Engineer: How does a nanobody cover a patch of aromatic and aliphatic side chains while also satisfying the hydroxyls, backbone groups and charges around it? That is the problem posed by this site on an rRNA small subunit methyltransferase F RNA-binding PUA-like domain-containing protein.

The target is: MRAFILKYLRDRFSIQKKIFSNYSFIIKGEKIWIVYKDVLEKNLDGLNIESVGLLFGRYFKRQERFKPTTNALQIFGRYATKNIVELNEKEKDMYIKGYDLEKKLNLEEGYVIIKFKNDILGCGLYRNGKIKNQIPKARKIF

The starting nanobody is: DVQLQASGGGSVQAGGSLRLSCVASQNLYDFVDVGWYRQVPGSQRERVALILGRRTFYAGSVEGRFTISRDNAKNSIYLQMNNLKPEDSAVYYCRAYGEDEYWGQGTQVTVSS

Predicted complex (target, then binder):
Amino acid sequence: MRAFILKYLRDRFSIQKKIFSNYSFIIKGEKIWIVYKDVLEKNLDGLNIESVGLLFGRYFKRQERFKPTTNALQIFGRYATKNIVELNEKEKDMYIKGYDLEKKLNLEEGYVIIKFKNDILGCGLYRNGKIKNQIPKARKIF
Amino acid sequence: DVQLQASGGGSVQAGGSLRLSCVASQNLYDFVDVGWYRQVPGSQRERVALILGRRTFYAGSVEGRFTISRDNAKNSIYLQMNNLKPEDSAVYYCRAYGEDEYWGQGTQVTVSS
């Protein structure tokens, strides 16, 4: 799973694998957690993953698709140089309210990093000239 | 080229408090993680506290006693150390990690019984 995730991040976003050299991934069902490597030096029995790690993404086995979380992109997406969508202020205001955006881009279909100035807002899904909003319901500003 | 300047160490009696500060030469938002480590002579550096995104993580030996925080406007990270014990005596290093790893020069904390 680690090699797959790192290959995806390199191929899709040009995020270098060295950024993750101090981290390990723990898979629990469809959830992929990132933990600092020193956690693996401890007894993992009865481990509350939420107390030692961060939800990094989900792997949807049926669709063979990895989706990073908004939080993962906010931390690691600053090192991306590919498939980044810059929003203007009006688009940013619509996006943080949960709206999809009409925006024709010269990009491959798939997940994109949504950025406004120096802020990564999260993940979008680019398809057919549209960016579908991927901000979790709990993070929307209404 | 990132520089980290640690300060705030000193000598205290057991049960006392200290606050460590670390000032970075650039915006802390540019890093994947920031944190505090400590080292006793003859031992490896151990992670004491970490900020990763919005989450904080602590070594078990300091949880409930130490609090890491950051002030992005001042490019600073802090470690509030309460209820200090002699086993907390060490050189404390701040660290910032991104494309490269950056360490502060260290600040000595000495806790007497």

Analyst: All structures and binding shifts here are computed rather than measured, the shifts reflecting how a prediction model rates each variant's interface. Numbering is sequential along each chain, not an antibody scheme. Each candidate alters the incumbent, the best binder so far, and is compared with it.

Engineer: What does Gly53Thr in CDR2 do?

Analyst: Computed binding drops sharply. The glycine only grazes target Ile75, and with threonine no reliable binding pose emerges. There may be no room for a side chain, or the loop may need glycine's flexibility.

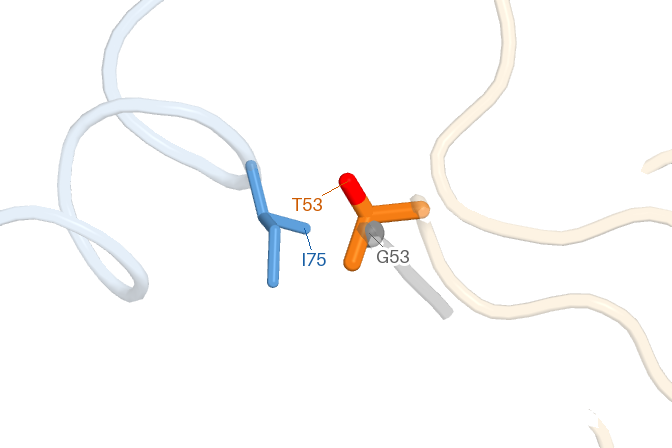
Gly53Thr is shown beside target Ile75, with the old residue gray, the new one orange and the target blue. In every panel, a dashed line is a polar contact in that particular model; a bond that most other predictions lack is treated as absent in the text.

Engineer: And Val32Phe in CDR1?

Analyst: It is predicted to diminish binding greatly. Valine nestles against target Tyr23, Phe76 and Tyr79, whereas the variant cannot be placed confidently. A phenyl ring is probably too bulky for that aromatic cluster.

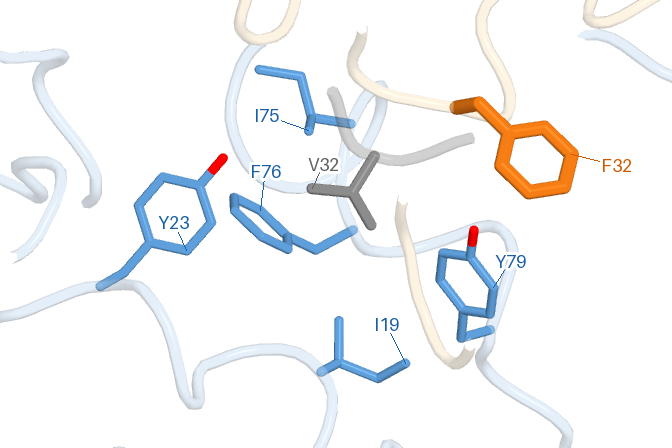
Val32Phe is overlaid on the earlier pose, near target Tyr23, Phe76 and Tyr79.

Engineer: What about Glu99Tyr in CDR3?

Analyst: Computed binding goes up, making this the incumbent. Glutamate lies against target Ile19 and Tyr79. Tyrosine keeps both contacts, adds packing against target Gln16 and Lys18, and hydrogen-bonds to the Gln16 backbone. Binder Val32 also reaches target Ile19. A hydroxyl-tipped ring plausibly suits this partly nonpolar surface better than a carboxylate.

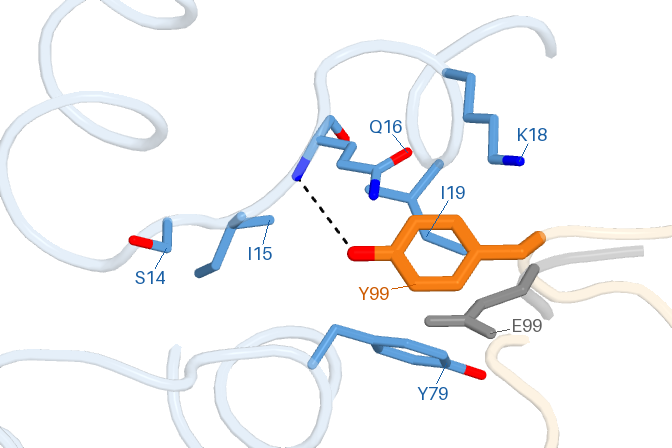
Glu99Tyr appears with target Gln16, Lys18, Ile19 and Tyr79.

Engineer: How does Tyr29Ser + Tyr97Ile fare?

Analyst: Predicted binding falls steeply. In CDR1, Ser29 keeps the backbone hydrogen bond to target Arg78. In CDR3, Ile97 loses tyrosine's hydrogen bond to the target Lys18 backbone and most of its contact with Asn22. Binder Tyr37 and Arg95 lose their bonds to target Tyr36, though binder Asp100 gains a salt bridge to target Lys18. This pair alone cannot apportion blame.

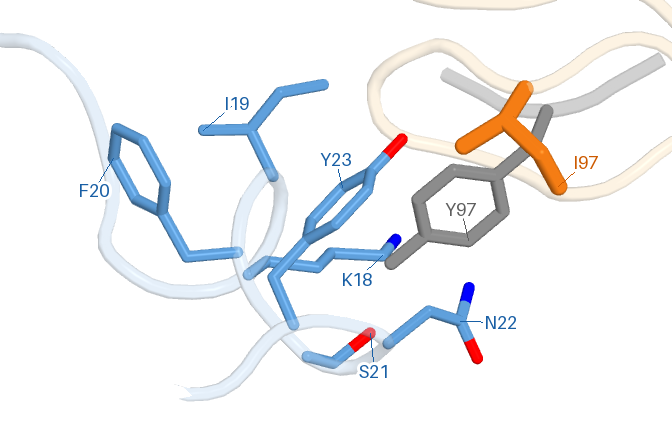
Tyr97Ile is drawn with target Lys18, Ser21 and Asn22.

Engineer: And Tyr97Ile alone?

Analyst: It too is predicted to diminish binding greatly. Isoleucine merely brushes target Asn22, Tyr36 and Tyr79, and the bond to the Lys18 backbone disappears. The position seems to need tyrosine's reach and hydroxyl.

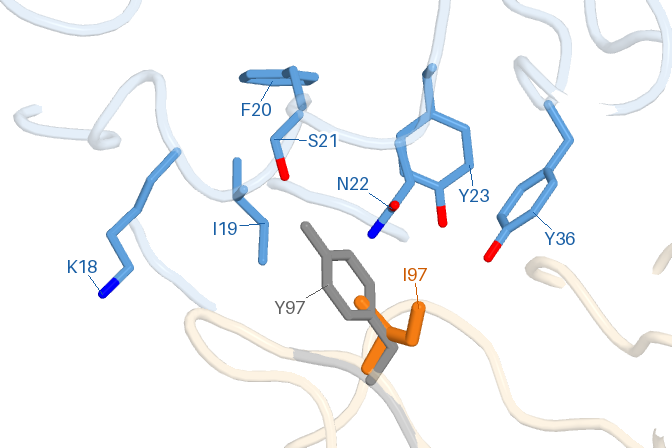
Tyr97Ile is shown near target Lys18, Asn22 and Tyr36.

Engineer: What happens with Asp30Asn in CDR1?

Analyst: Computed binding holds about level, so the incumbent stays. The salt bridge to target Arg78 goes, the backbone hydrogen bond to target Tyr79 remains, and binder Tyr97 gains contacts with target Ile19. The charge appears dispensable.

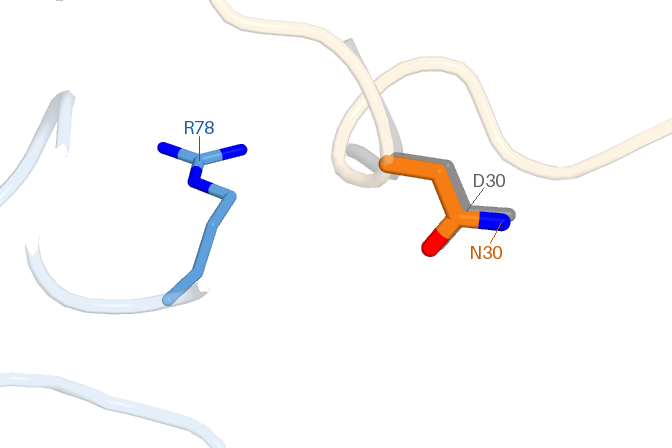
Asp30Asn appears beside target Arg78.

Engineer: What about Asp33Ser + Tyr99Ile?

Analyst: Computed binding goes far down, with no dependable pose. In the incumbent, CDR1's Asp33 hydrogen-bonds to target Tyr23, and Tyr99 to the target Gln16 backbone. Serine is shorter and isoleucine has no hydroxyl, so either change could be responsible.

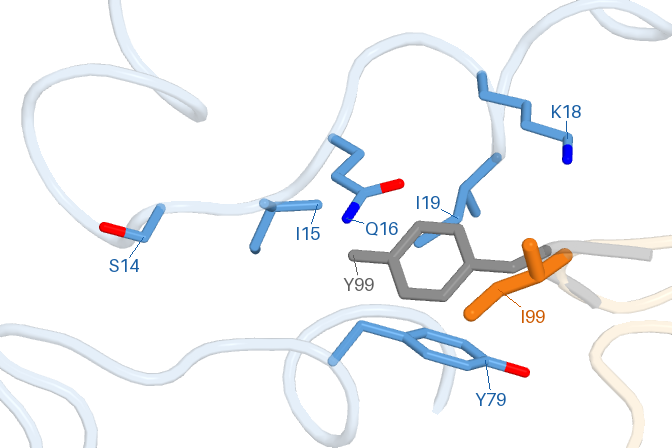
Tyr99Ile is drawn with target Gln16, Lys18, Ile19 and Tyr79.

Engineer: And Leu52Asn in CDR2?

Analyst: It is predicted to diminish binding severely, leaving the pose uncertain. Leucine rests on target Tyr23, Leu54 and Ile75, a greasy surface that probably cannot repay an amide for the water it gives up.

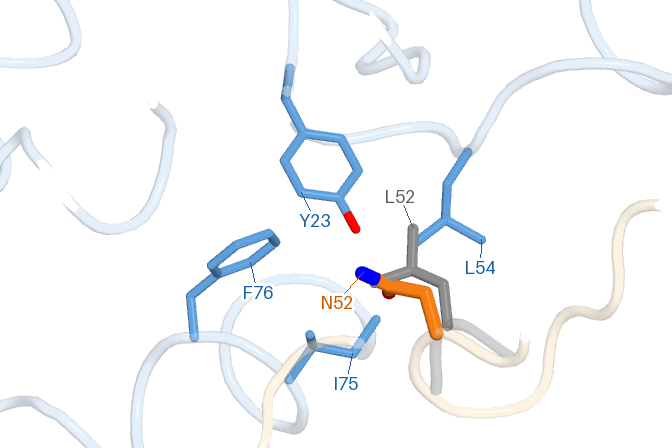
Leu52Asn is overlaid on the earlier pose, beside target Tyr23, Leu54 and Ile75.

Engineer: How does Asp33Ser + Phe57Trp compare?

Analyst: Predicted binding plunges, and the complex cannot be modelled reliably. Asp33 bonds to target Tyr23, while CDR2's Phe57 lies across target Ser51, Val52 and Gly53. Serine may miss that bond, or tryptophan may be too large; the effects are not separated.

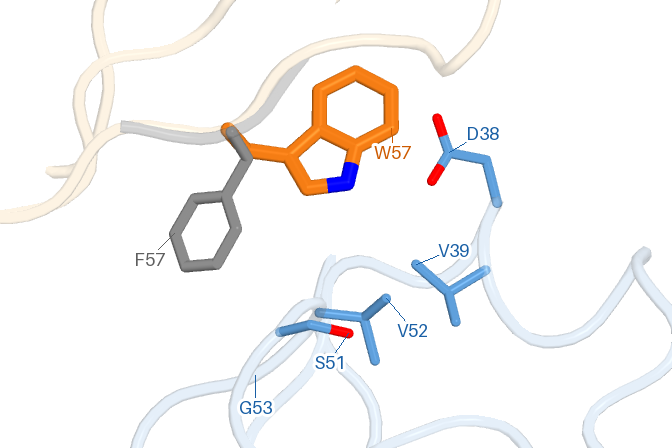
Phe57Trp is overlaid on the earlier pose, near target Ser51, Val52 and Gly53.

Engineer: What does Phe31Ala + Leu52Ile do?

Analyst: Computed binding goes down. Ile52 retains leucine's partners, target Tyr23, Leu54 and Ile75, and CDR1's position 31 loses only a glancing contact with target Arg78. Binder Arg54 now approaches target Arg139, which may be repulsive, but neither change can be singled out.

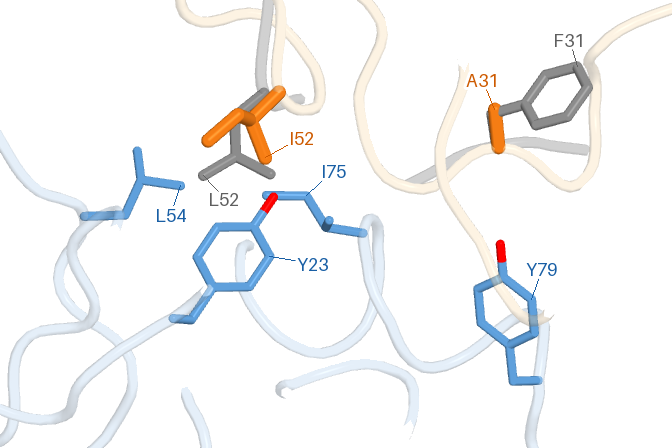
Phe31Ala + Leu52Ile appears with target Tyr23, Leu54, Ile75 and Tyr79.

Engineer: And Phe31Asn + Leu52Pro?

Analyst: This candidate is predicted to diminish binding greatly, and no trustworthy pose results. Proline may distort the backbone and forfeit leucine's nonpolar packing. Phe31 only skims target Arg78 and Tyr79, but its replacement could contribute.

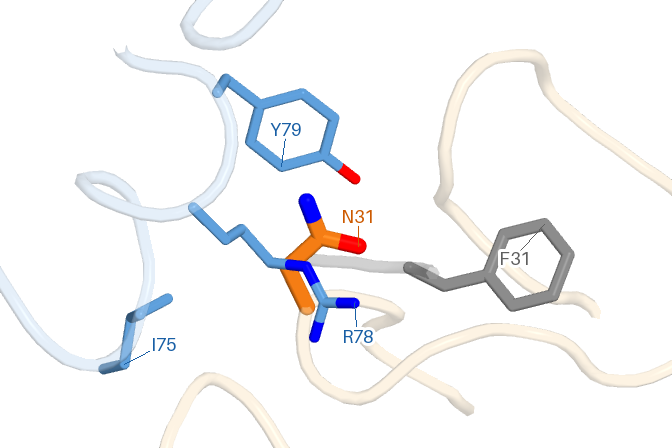
Phe31Asn is overlaid on the earlier pose, near target Ile75, Arg78 and Tyr79.

Engineer: What about Asp30Asn + Thr56Ala?

Analyst: The pair is predicted to boost binding, and joins Tyr99 in the incumbent. Asn30 again gives up the salt bridge to target Arg78 and keeps its backbone bond to Tyr79. CDR2's position 56 has no steady target contact before or after. Binder Leu50 gains packing against target Tyr36, binder Arg95 loses its bond there, and binder Val32 leaves target Tyr23. Since Asp30Asn alone is neutral, Thr56Ala presumably matters, by itself or in combination, but the contacts do not explain why.

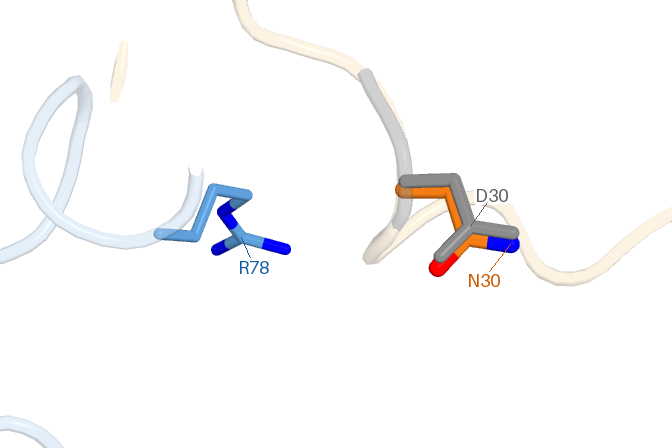
Asp30Asn is shown next to target Arg78.

Engineer: How does Phe57Asn fare?

Analyst: Computed binding goes down. The ring's contact with target Ser51, Val52, Gly53 and Leu54 gives way to a hydrogen bond to the Val52 backbone. That bond apparently cannot replace broad, flat packing.

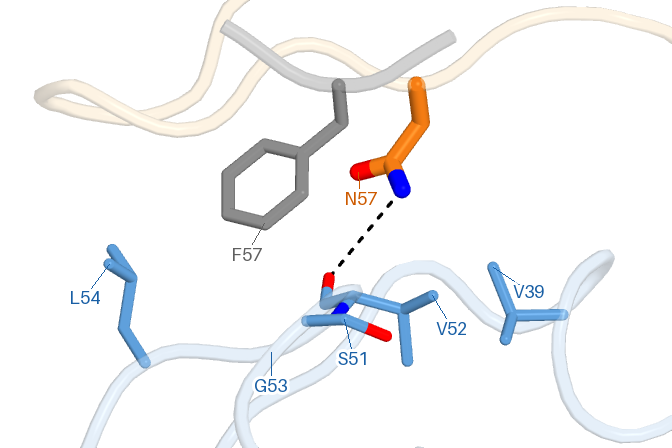
Phe57Asn is drawn with target Val39 and Ser51 through Leu54.

Engineer: And Val32Met + Arg55Thr?

Analyst: Predicted binding drops sharply, and the pose shifts. Valine's packing against target Ile19, Phe76 and Tyr79 becomes a faint methionine contact with Ile75. In CDR2, Thr55 still meets target Leu54 but lacks arginine's hydrogen bond to the Glu50 backbone. Either loss could matter.

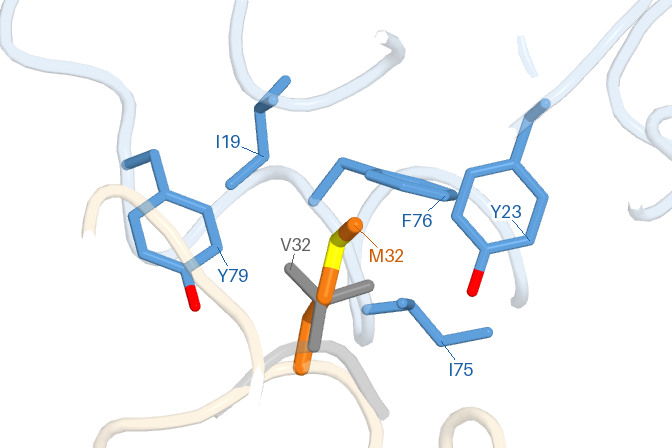
Val32Met appears among target Ile19, Ile75, Phe76 and Tyr79.

Engineer: What happens with Asn30Tyr + Phe57Val?

Analyst: Computed binding falls a long way. Tyr30 preserves the backbone bond to target Tyr79, but Val57 abandons the target's Ser51 to Leu54 stretch and just grazes Val39. Losing the ring is a plausible cause, though neither change is isolated.

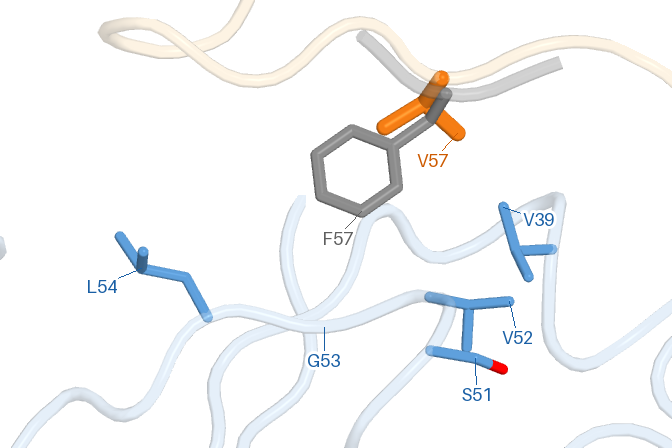
Phe57Val is shown with target Val39 and Ser51 through Leu54.

Engineer: And Phe31Val + Phe57Asn?

Analyst: Together they are predicted to diminish binding greatly. Asn57 trades the ring's packing for contact with target Val39 and a bond to the Val52 backbone, and binder Leu52 loses target Ile75. The drop exceeds that of Phe57Asn alone, suggesting Phe31Val adds a cost. Both residues at position 31 only brush target Tyr79, so phenylalanine may instead support its own loop.

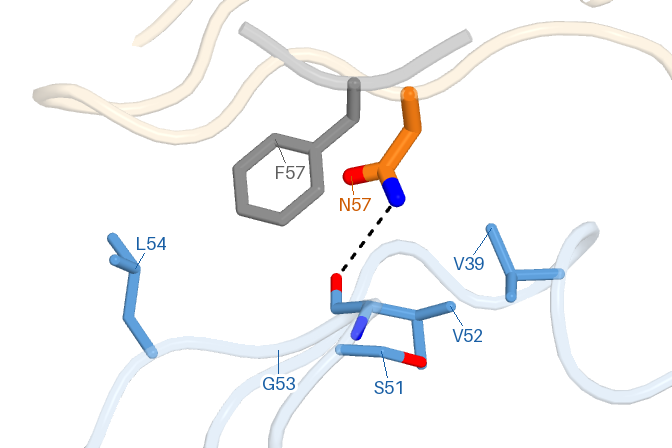
Phe57Asn appears beside target Val39, Val52 and Leu54.

Engineer: Which design comes out best overall?

Analyst: The one carrying Asp30Asn + Thr56Ala + Glu99Tyr, with a confidently modelled interface and computed binding far above the start.

Its sequence is: DVQLQASGGGSVQAGGSLRLSCVASQNLYNFVDVGWYRQVPGSQRERVALILGRRAFYAGSVEGRFTISRDNAKNSIYLQMNNLKPEDSAVYYCRAYGYDEYWGQGTQVTVSS

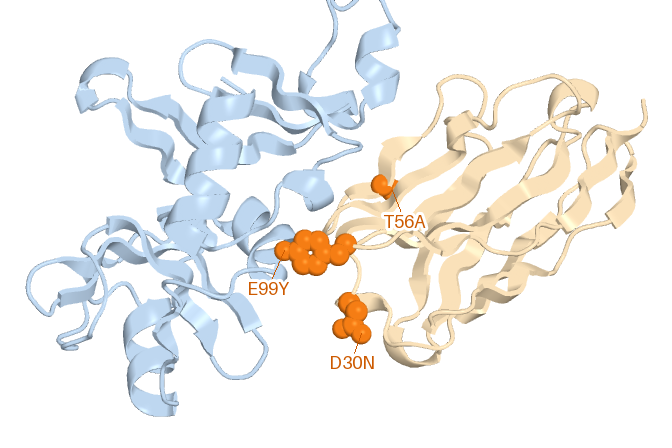
The whole final complex shows the target pale blue, the binder pale orange and the changed side chains as orange spheres.

Engineer: So what does this target want from a binder?

Analyst: The predictions favor a closely fitted nonpolar core: compact Val32 against target Ile19, Phe76 and Tyr79; aliphatic Leu52 against target Tyr23, Leu54 and Ile75; and flat Phe57 across target Ser51 to Leu54. Around it, they favor tyrosines at binder positions 97 and 99, which combine packing with hydrogen bonds to the target backbone.

The best design also retains polar links from binder Asp33, Tyr37, Arg47 and Arg55 to target Tyr23, Tyr36, Asp38 and Glu50 respectively, though none is tested alone. Binder position 30 bonds through its backbone and seems not to need a charge, and Asn30 paired with Ala56 is favored.

On the binder, the predictions argue against extra bulk at 32, threonine in place of Gly53, small polar side chains at 52 or 57, and isoleucine at 97. They also suggest keeping Phe31 despite its slight contact, although that evidence comes only from paired changes.